How can a small helical protein grip a surface that mixes greasy side chains with polar groups and exposed backbone? Covering a nonpolar patch is usually favorable, but each polar group buried along with it gives up water and needs a partner in return. The target here, a sensory rhodopsin transducer from Bacillota, poses this problem across a set of strands and their neighboring loops.

Target sequence: MYTYSIPDAYWHSKSNGCFPSHESVCVLNAGRKPAHLSMTLYFEDREKLEGFNSVVEPERTAHIRMDRQKNNAGQTVPMDTPYAIVIKSDVPLKVQYTRMDTSQSEMAIMTAMVKAE

Starting binder, a 69-residue miniprotein: GNYSDEEIQAMYYMSMDTVKDLAEEGKSKKIRKLAKKSIKDMRKAARKGDMREIYETVQKMHREFQKVQ

Predicted starting complex, target first:
Amino acid sequence: MYTYSIPDAYWHSKSNGCFPSHESVCVLNAGRKPAHLSMTLYFEDREKLEGFNSVVEPERTAHIRMDRQKNNAGQTVPMDTPYAIVIKSDVPLKVQYTRMDTSQSEMAIMTAMVKAE
Amino acid sequence: GNYSDEEIQAMYYMSMDTVKDLAEEGKSKKIRKLAKKSIKDMRKAARKGDMREIYETVQKMHREFQKVQ
Repeated sequence: MYTYSIPDAYWHSKSNGCFPSHESVCVLNAGRKPAHLSMTLYFEDREKLEGFNSVVEPERTAHIRMDRQKNNAGQTVPMDTPYAIVIKSDVPLKVQYTRMDTSQSEMAIMTAMVKAE
Repeated sequence: GNYSDEEIQAMYYMSMDTVKDLAEEGKSKKIRKLAKKSIKDMRKAARKGDMREIYETVQKMHREFQKVQ
């Protein structure tokens, strides 16, 4: 079991124009077995959300749009809410988190590689 | 601000993904037309390989989308 933590995630409901702010968890499975990922979201002041599951086939990449995710209970990632993401995988991965903010006249971006724990 | 080459590449790819969606599913003809032009402009900048030009093209595109409904 491999764990990757992104302690500071956020996306604005506001965009300046028609380009939405959004986040991507980019995953590379360079191994020979399918990766079964689960994501858990943690918040400052509400209960965690679990059950955001994905499969990344061997020798493939995936761009997981957080704004498009639904868990097993049909819950989504809230906008305008600071949260953290914990990813668990049965195989090792390369993980990159990217946030694009379009709430201002200039687009801002932040990206970071996420180390396994 | 001052972005690394990796950040500019991420900005390009995420913007291209969004603008492709707008070209197909944008709510107005003006939005869909601007999105198609933006795809062409972004591809041209990427072929040149100049990261500053890619950044400026994406930012110009974002500003143009602020002017349409």

All structures are modelled, and effects on binding are judged by computation rather than measured. Binder helix 1 lies across the target's strands and reaches the loop carrying target F19, while helix 3 meets that loop and another around target M107. Each mutant is built on the running best, initially the starting design, and compared with it.

What happens when M11F+H62Y puts larger rings on helices 1 and 3?

Result: Predicted binding is essentially unchanged, so the starting design stays. Binder F11 adds target A108 to its contacts, and Y62 newly reaches target N16, F19 and S105 and hydrogen-bonds to the T102 backbone. Binder Q66, however, loses its hydrogen bond to target N16. More contacts need not mean a better interface.

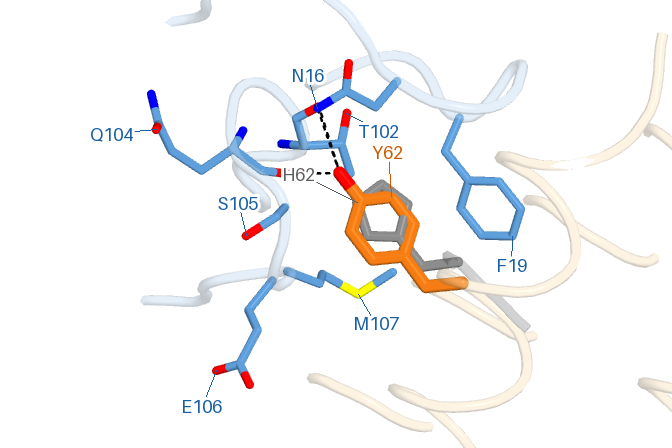
H62Y beside target N16, F19, T102 and M107, with the old side chain gray, the new one orange and target residues blue. Here and below, any dashes link polar atoms that lie close in one sampled model; a bond that most other predictions lack is treated as absent in the text.

How does A10E+T18V+V19A+F65L fare, adding a charge while trimming two nonpolar side chains?

Result: Predicted binding is about the same, and nothing is kept. Binder E10 hydrogen-bonds to target H63 and Q96, while V18 and L65 retain their predecessors' partners. Binder positions 19 and 22 lose touch with target F19, so gains and losses may cancel.

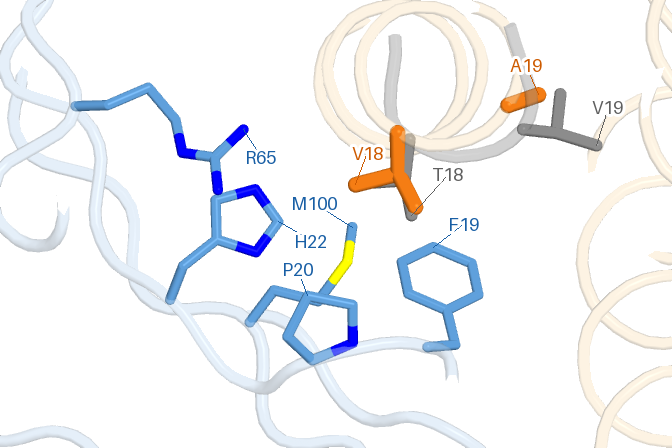
T18V and V19A near target F19, P20 and H22.

What does I31G+Q66M do beside the target's loops?

Result: It leaves predicted binding about level and is set aside. Glycine gives up the packing of binder I31 against target C18, and M66 rests on target N16 and S105 without glutamine's hydrogen bonds. Binder L22 now reaches target C18, which may compensate.

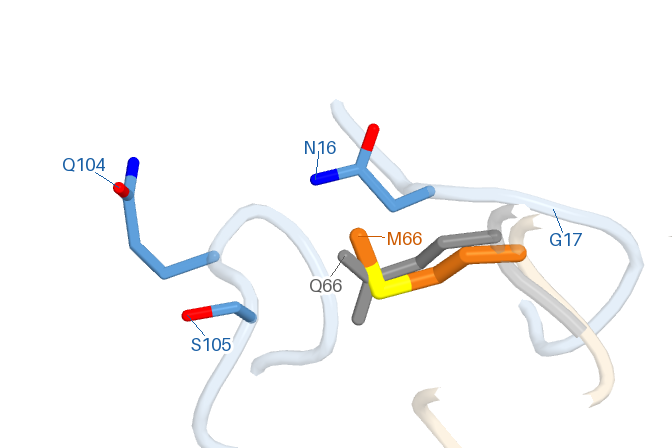
Q66M with target N16, G17, Q104 and S105.

What if M14H alone places a polar ring against the strands?

Result: There is no appreciable change in predicted binding, and methionine stays. Histidine holds on to target T98 and M100 while trading H22 and E23 for H63, suggesting that this spot accepts some polarity.

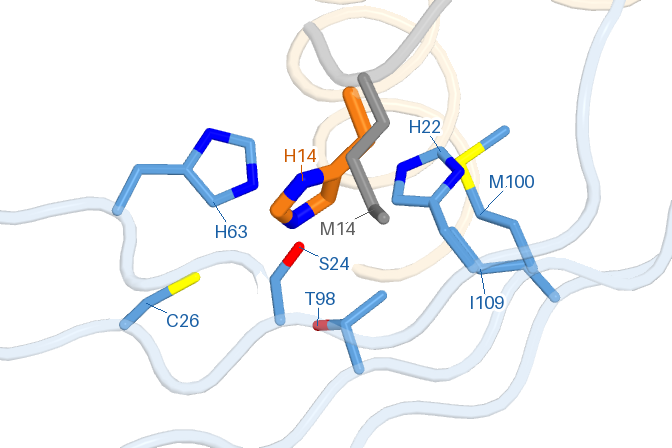
M14H among target H22, H63, T98 and M100.

How does helix 1 respond to M14Q+T18V+L22F?

Result: Predicted binding is improved, and this mutant becomes the running best. Binder Q14 hydrogen-bonds to target S24 while still lying against T98 and M100. Binder V18 offers target F19 and P20 a methyl in place of a hydroxyl, and binder F22 spans target C18 and F19. Better nonpolar cover of this loop is a plausible cause, but no single substitution can take the credit.

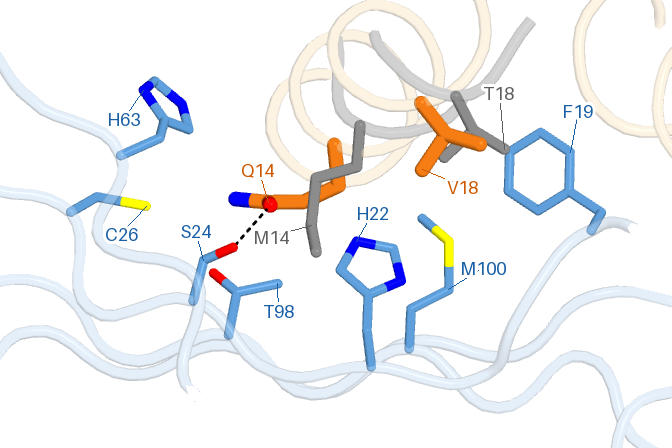
M14Q and T18V with target F19, S24, T98 and M100.

On this new background, what comes of A10E+Q66A?

Result: The mutant is predicted to bind more weakly and is dropped. Binder E10 exchanges alanine's contact with target T111 for T98, I109 and a hydrogen bond to Q96. Binder A66 cannot make glutamine's hydrogen bonds to target N16 and the S105 backbone. Either substitution could be responsible.

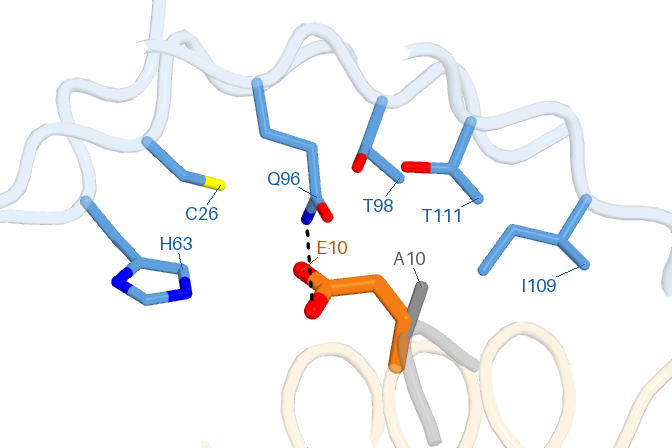
A10E facing target Q96, T98, I109 and T111.

What does A10E do by itself?

Result: Predicted binding is reduced, so alanine remains. The glutamate hydrogen-bonds to target H63 and Q96, but it also lies against T98 and I109, and binder I31 loses target C18. Partly burying a carboxylate may cost more than those bonds repay, a cost perhaps masked by the accompanying substitutions when A10E was first tried.

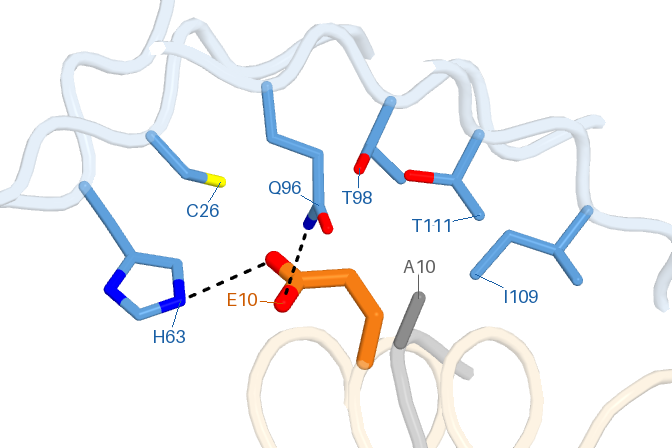
A10E with target H63, Q96, T98 and I109.

What follows from Q14M+F65L, which restores methionine and removes a ring?

Result: Weaker binding is predicted, and the running best stands. Binder M14 spreads onto target H22 and E23 but forfeits the hydrogen bond to S24. Binder L65 touches target C18 and no longer reaches F19. That loss may matter, since L65 kept both contacts in the earlier mutant that tolerated it.

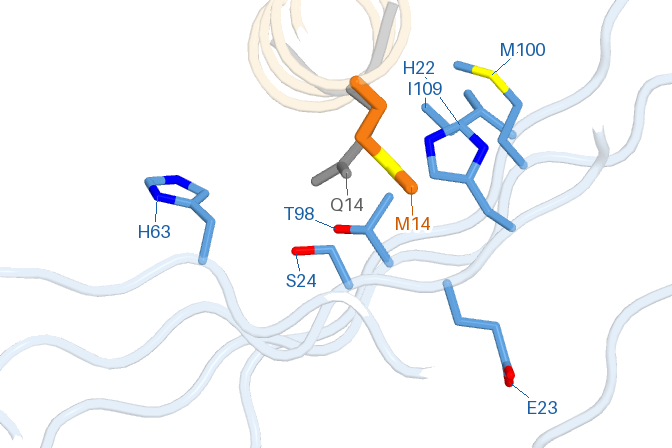
Q14M among target H22, E23, S24, T98 and M100.

What is the effect of exchanging one ring for another with H62F?

Result: This mutant is predicted to bind more tightly, and F62 is carried forward. Phenylalanine gives up histidine's hydrogen bond to the target Q104 backbone, keeps T102, E106 and M107, and adds F19 and S105. A nonpolar ring bridging the two target loops appears to be worth more than that bond.

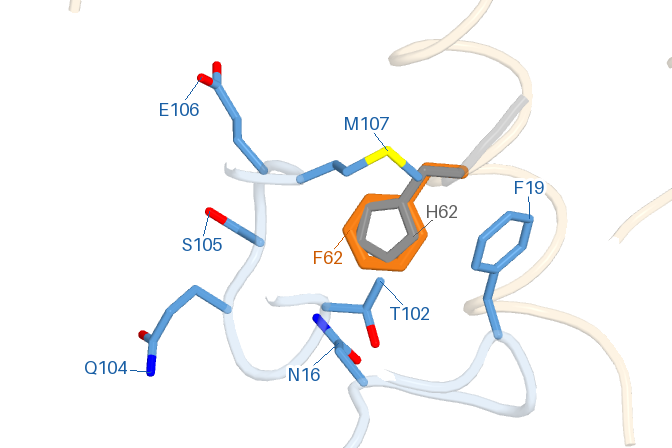
H62F with target F19, T102, S105, E106 and M107.

Where does Q14V+I31Q+F62Y lead, with a substitution on each helix?

Result: Predicted binding is greatly reduced, and all three are discarded. Binder V14 loses the hydrogen bond to target S24, and Q31 sets a polar amide against target C18. Binder Y62 gains hydrogen bonds to the backbone of target T102 and Q104, yet these do not rescue the combination. The contacts do not single out a culprit.

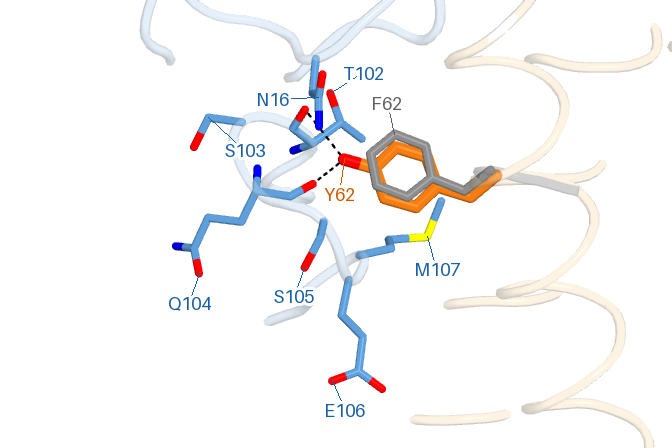
F62Y beside target T102, Q104, S105 and M107.

What happens when G1N+A10V+Y13R+Q14M remodels the binder's N-terminal stretch?

Result: The set improves predicted binding and joins the running best. Binder V10 sits against target T98 and T111, which alanine only grazed. Binder R13 meets target H63 and hydrogen-bonds to Q96, where tyrosine had no lasting contact. Binder M14 trades the bond to target S24 for packing against H22 and R99, while binder N1 stays off the interface. Fuller coverage of the strands is the likely shared benefit.

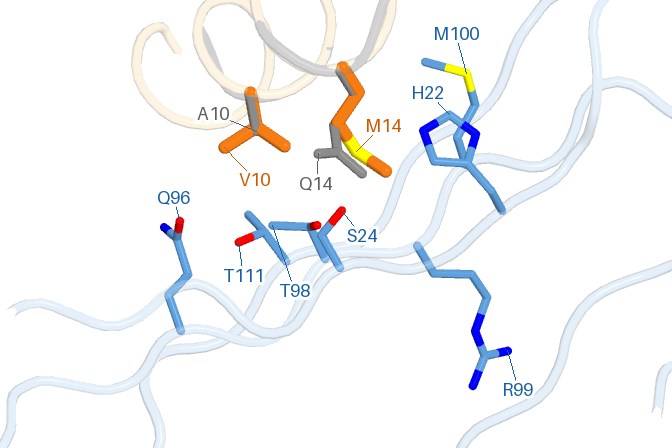
Q14M and A10V with target H22, T98, R99, M100 and T111.

How do two of those positions take V10Y+R13I?

Result: The pair is predicted to bind more weakly, so V10 and R13 stay. Binder Y10 hydrogen-bonds to target Q96 but leaves T98 and T111, and binder I13 makes no stable contact. Tyrosine may be too large for the spot that valine fills.

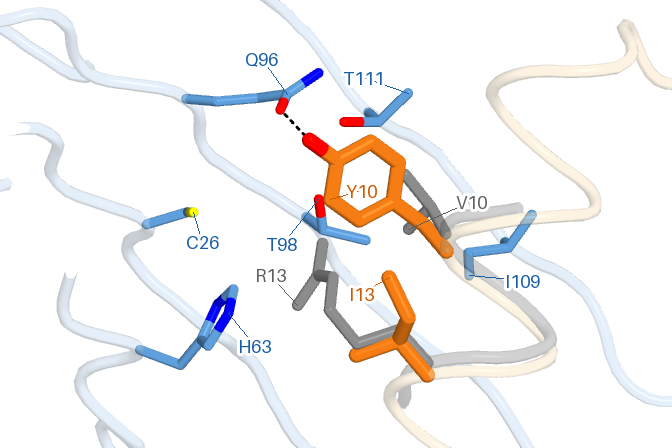
V10Y and R13I near target H63, Q96, T98 and T111.

What if V19L+F22L redistributes nonpolar bulk along helix 1?

Result: Tighter binding is predicted, and both leucines are kept. Their partners are unchanged: target F19 for binder L19, and target C18 and F19 for binder L22. Nearby, binder F62 gains target N16, and binder F65 shifts from target C18 to G17. The loop may fit more snugly, though the contacts alone do not explain the gain.

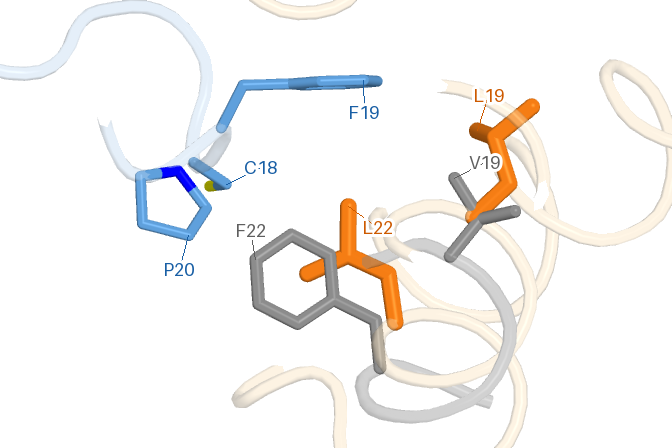
F22L and V19L beside target C18, F19 and P20.

How does the interface respond to V10E+V18S+F62Y+F65M?

Result: Predicted binding falls sharply, and the mutant is rejected. Binder E10 replaces valine's packing with a hydrogen bond to target T98, and binder S18 loses target P20 while bonding to H22. Binder Y62 again bonds to the target backbone, and binder M65 touches target C18 and F19. Together, the new polar groups probably pay more to shed water than their bonds return.

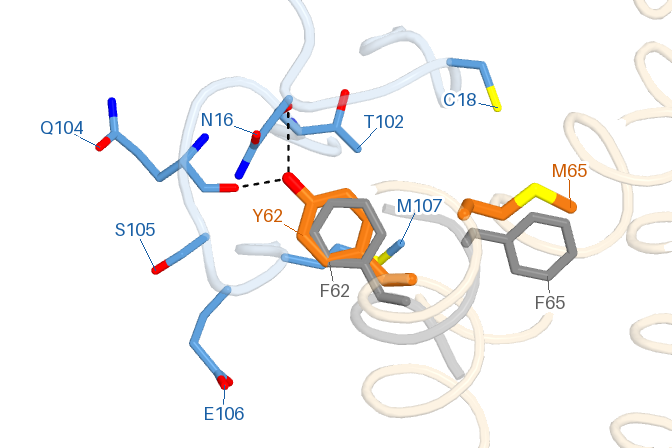
F62Y and F65M with target C18, T102, Q104 and M107.

What does removing a charge with R13L do?

Result: Predicted binding is practically unchanged, and R13 is retained. In the running best, this arginine only leans on target H63, and leucine lets that contact go. It therefore seems to contribute little.

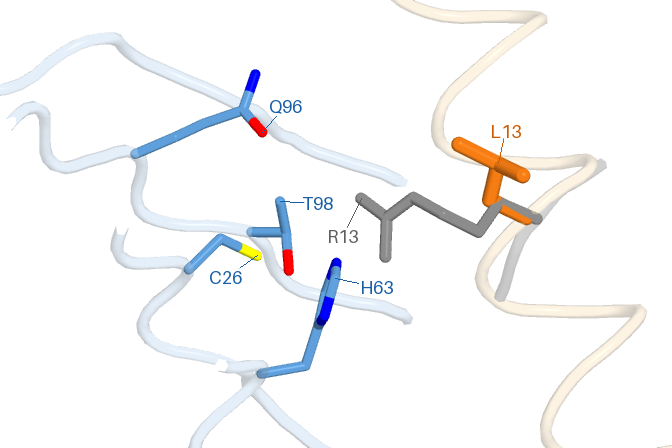
R13L near target C26, H63, Q96 and T98.

What about Q9R+L22Y, which adds a charge and a phenol ring to helix 1?

Result: This mutant is predicted to bind much more weakly and is not kept. Binder position 9 has no persistent target contact before or after. Binder Y22 hydrogen-bonds to the target C18 backbone and moves from F19 to P20, while binder I31 loses target C18 and binder F62 loses target N16. Since phenylalanine was accommodated at position 22, the hydroxyl is a reasonable suspect, though an effect of Q9R cannot be excluded.

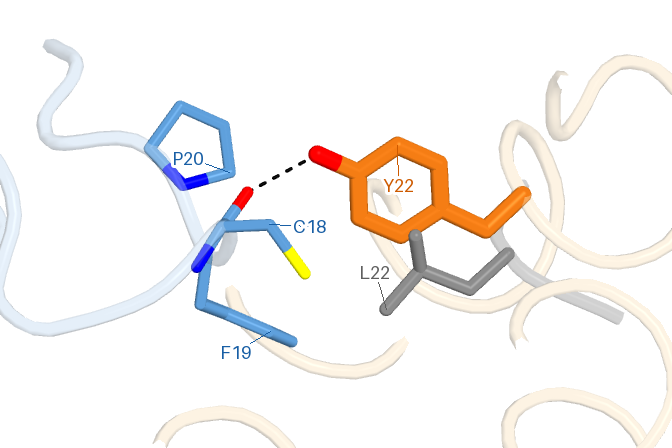
L22Y beside target C18, F19 and P20.

The best design overall is the one produced by V19L+F22L. It differs from the start by G1N+A10V+Y13R+T18V+V19L+H62F, with positions 14 and 22 back at their original residues. It is predicted to bind far more tightly than the start, and its interface is modelled with confidence.

Final sequence: NNYSDEEIQVMYRMSMDVLKDLAEEGKSKKIRKLAKKSIKDMRKAARKGDMREIYETVQKMFREFQKVQ

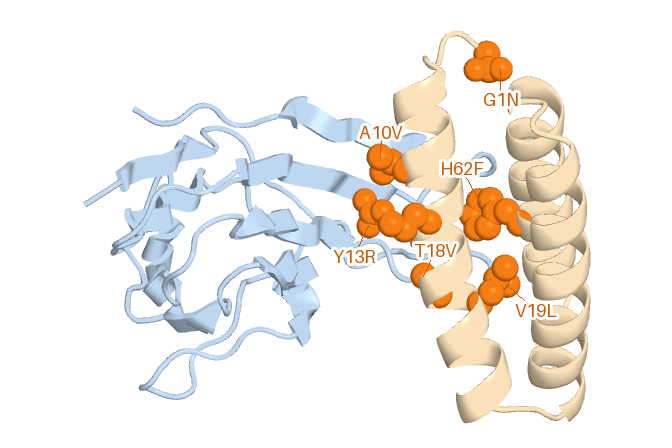
The whole final complex, with the target pale blue, the binder pale orange and side chains that differ from the start as orange spheres.

The predictions favor a binder that surrounds target F19 and its loop with nonpolar side chains: binder V18, L19, L22, I31, M61 and F65. The clearest single gain is phenylalanine at binder position 62, which links target F19 to the loop around M107. Over the strands, they favor a compact nonpolar residue at binder position 10 and a side chain at 14 that covers target T98 and M100, as methionine, glutamine and histidine all do. Position 13 looks more permissive. Polar links persist from binder D21 to target R68 and from binder Y3, Q59 and Q66 to the target backbone, though none is tested alone.

The predictions disfavor glutamate at binder position 10. With less certainty, because these come in combinations, they also disfavor tyrosine at 10 or 22, serine at 18, and tyrosine in place of F62. On this surface, a new hydrogen bond seldom appears to make up for lost nonpolar fit.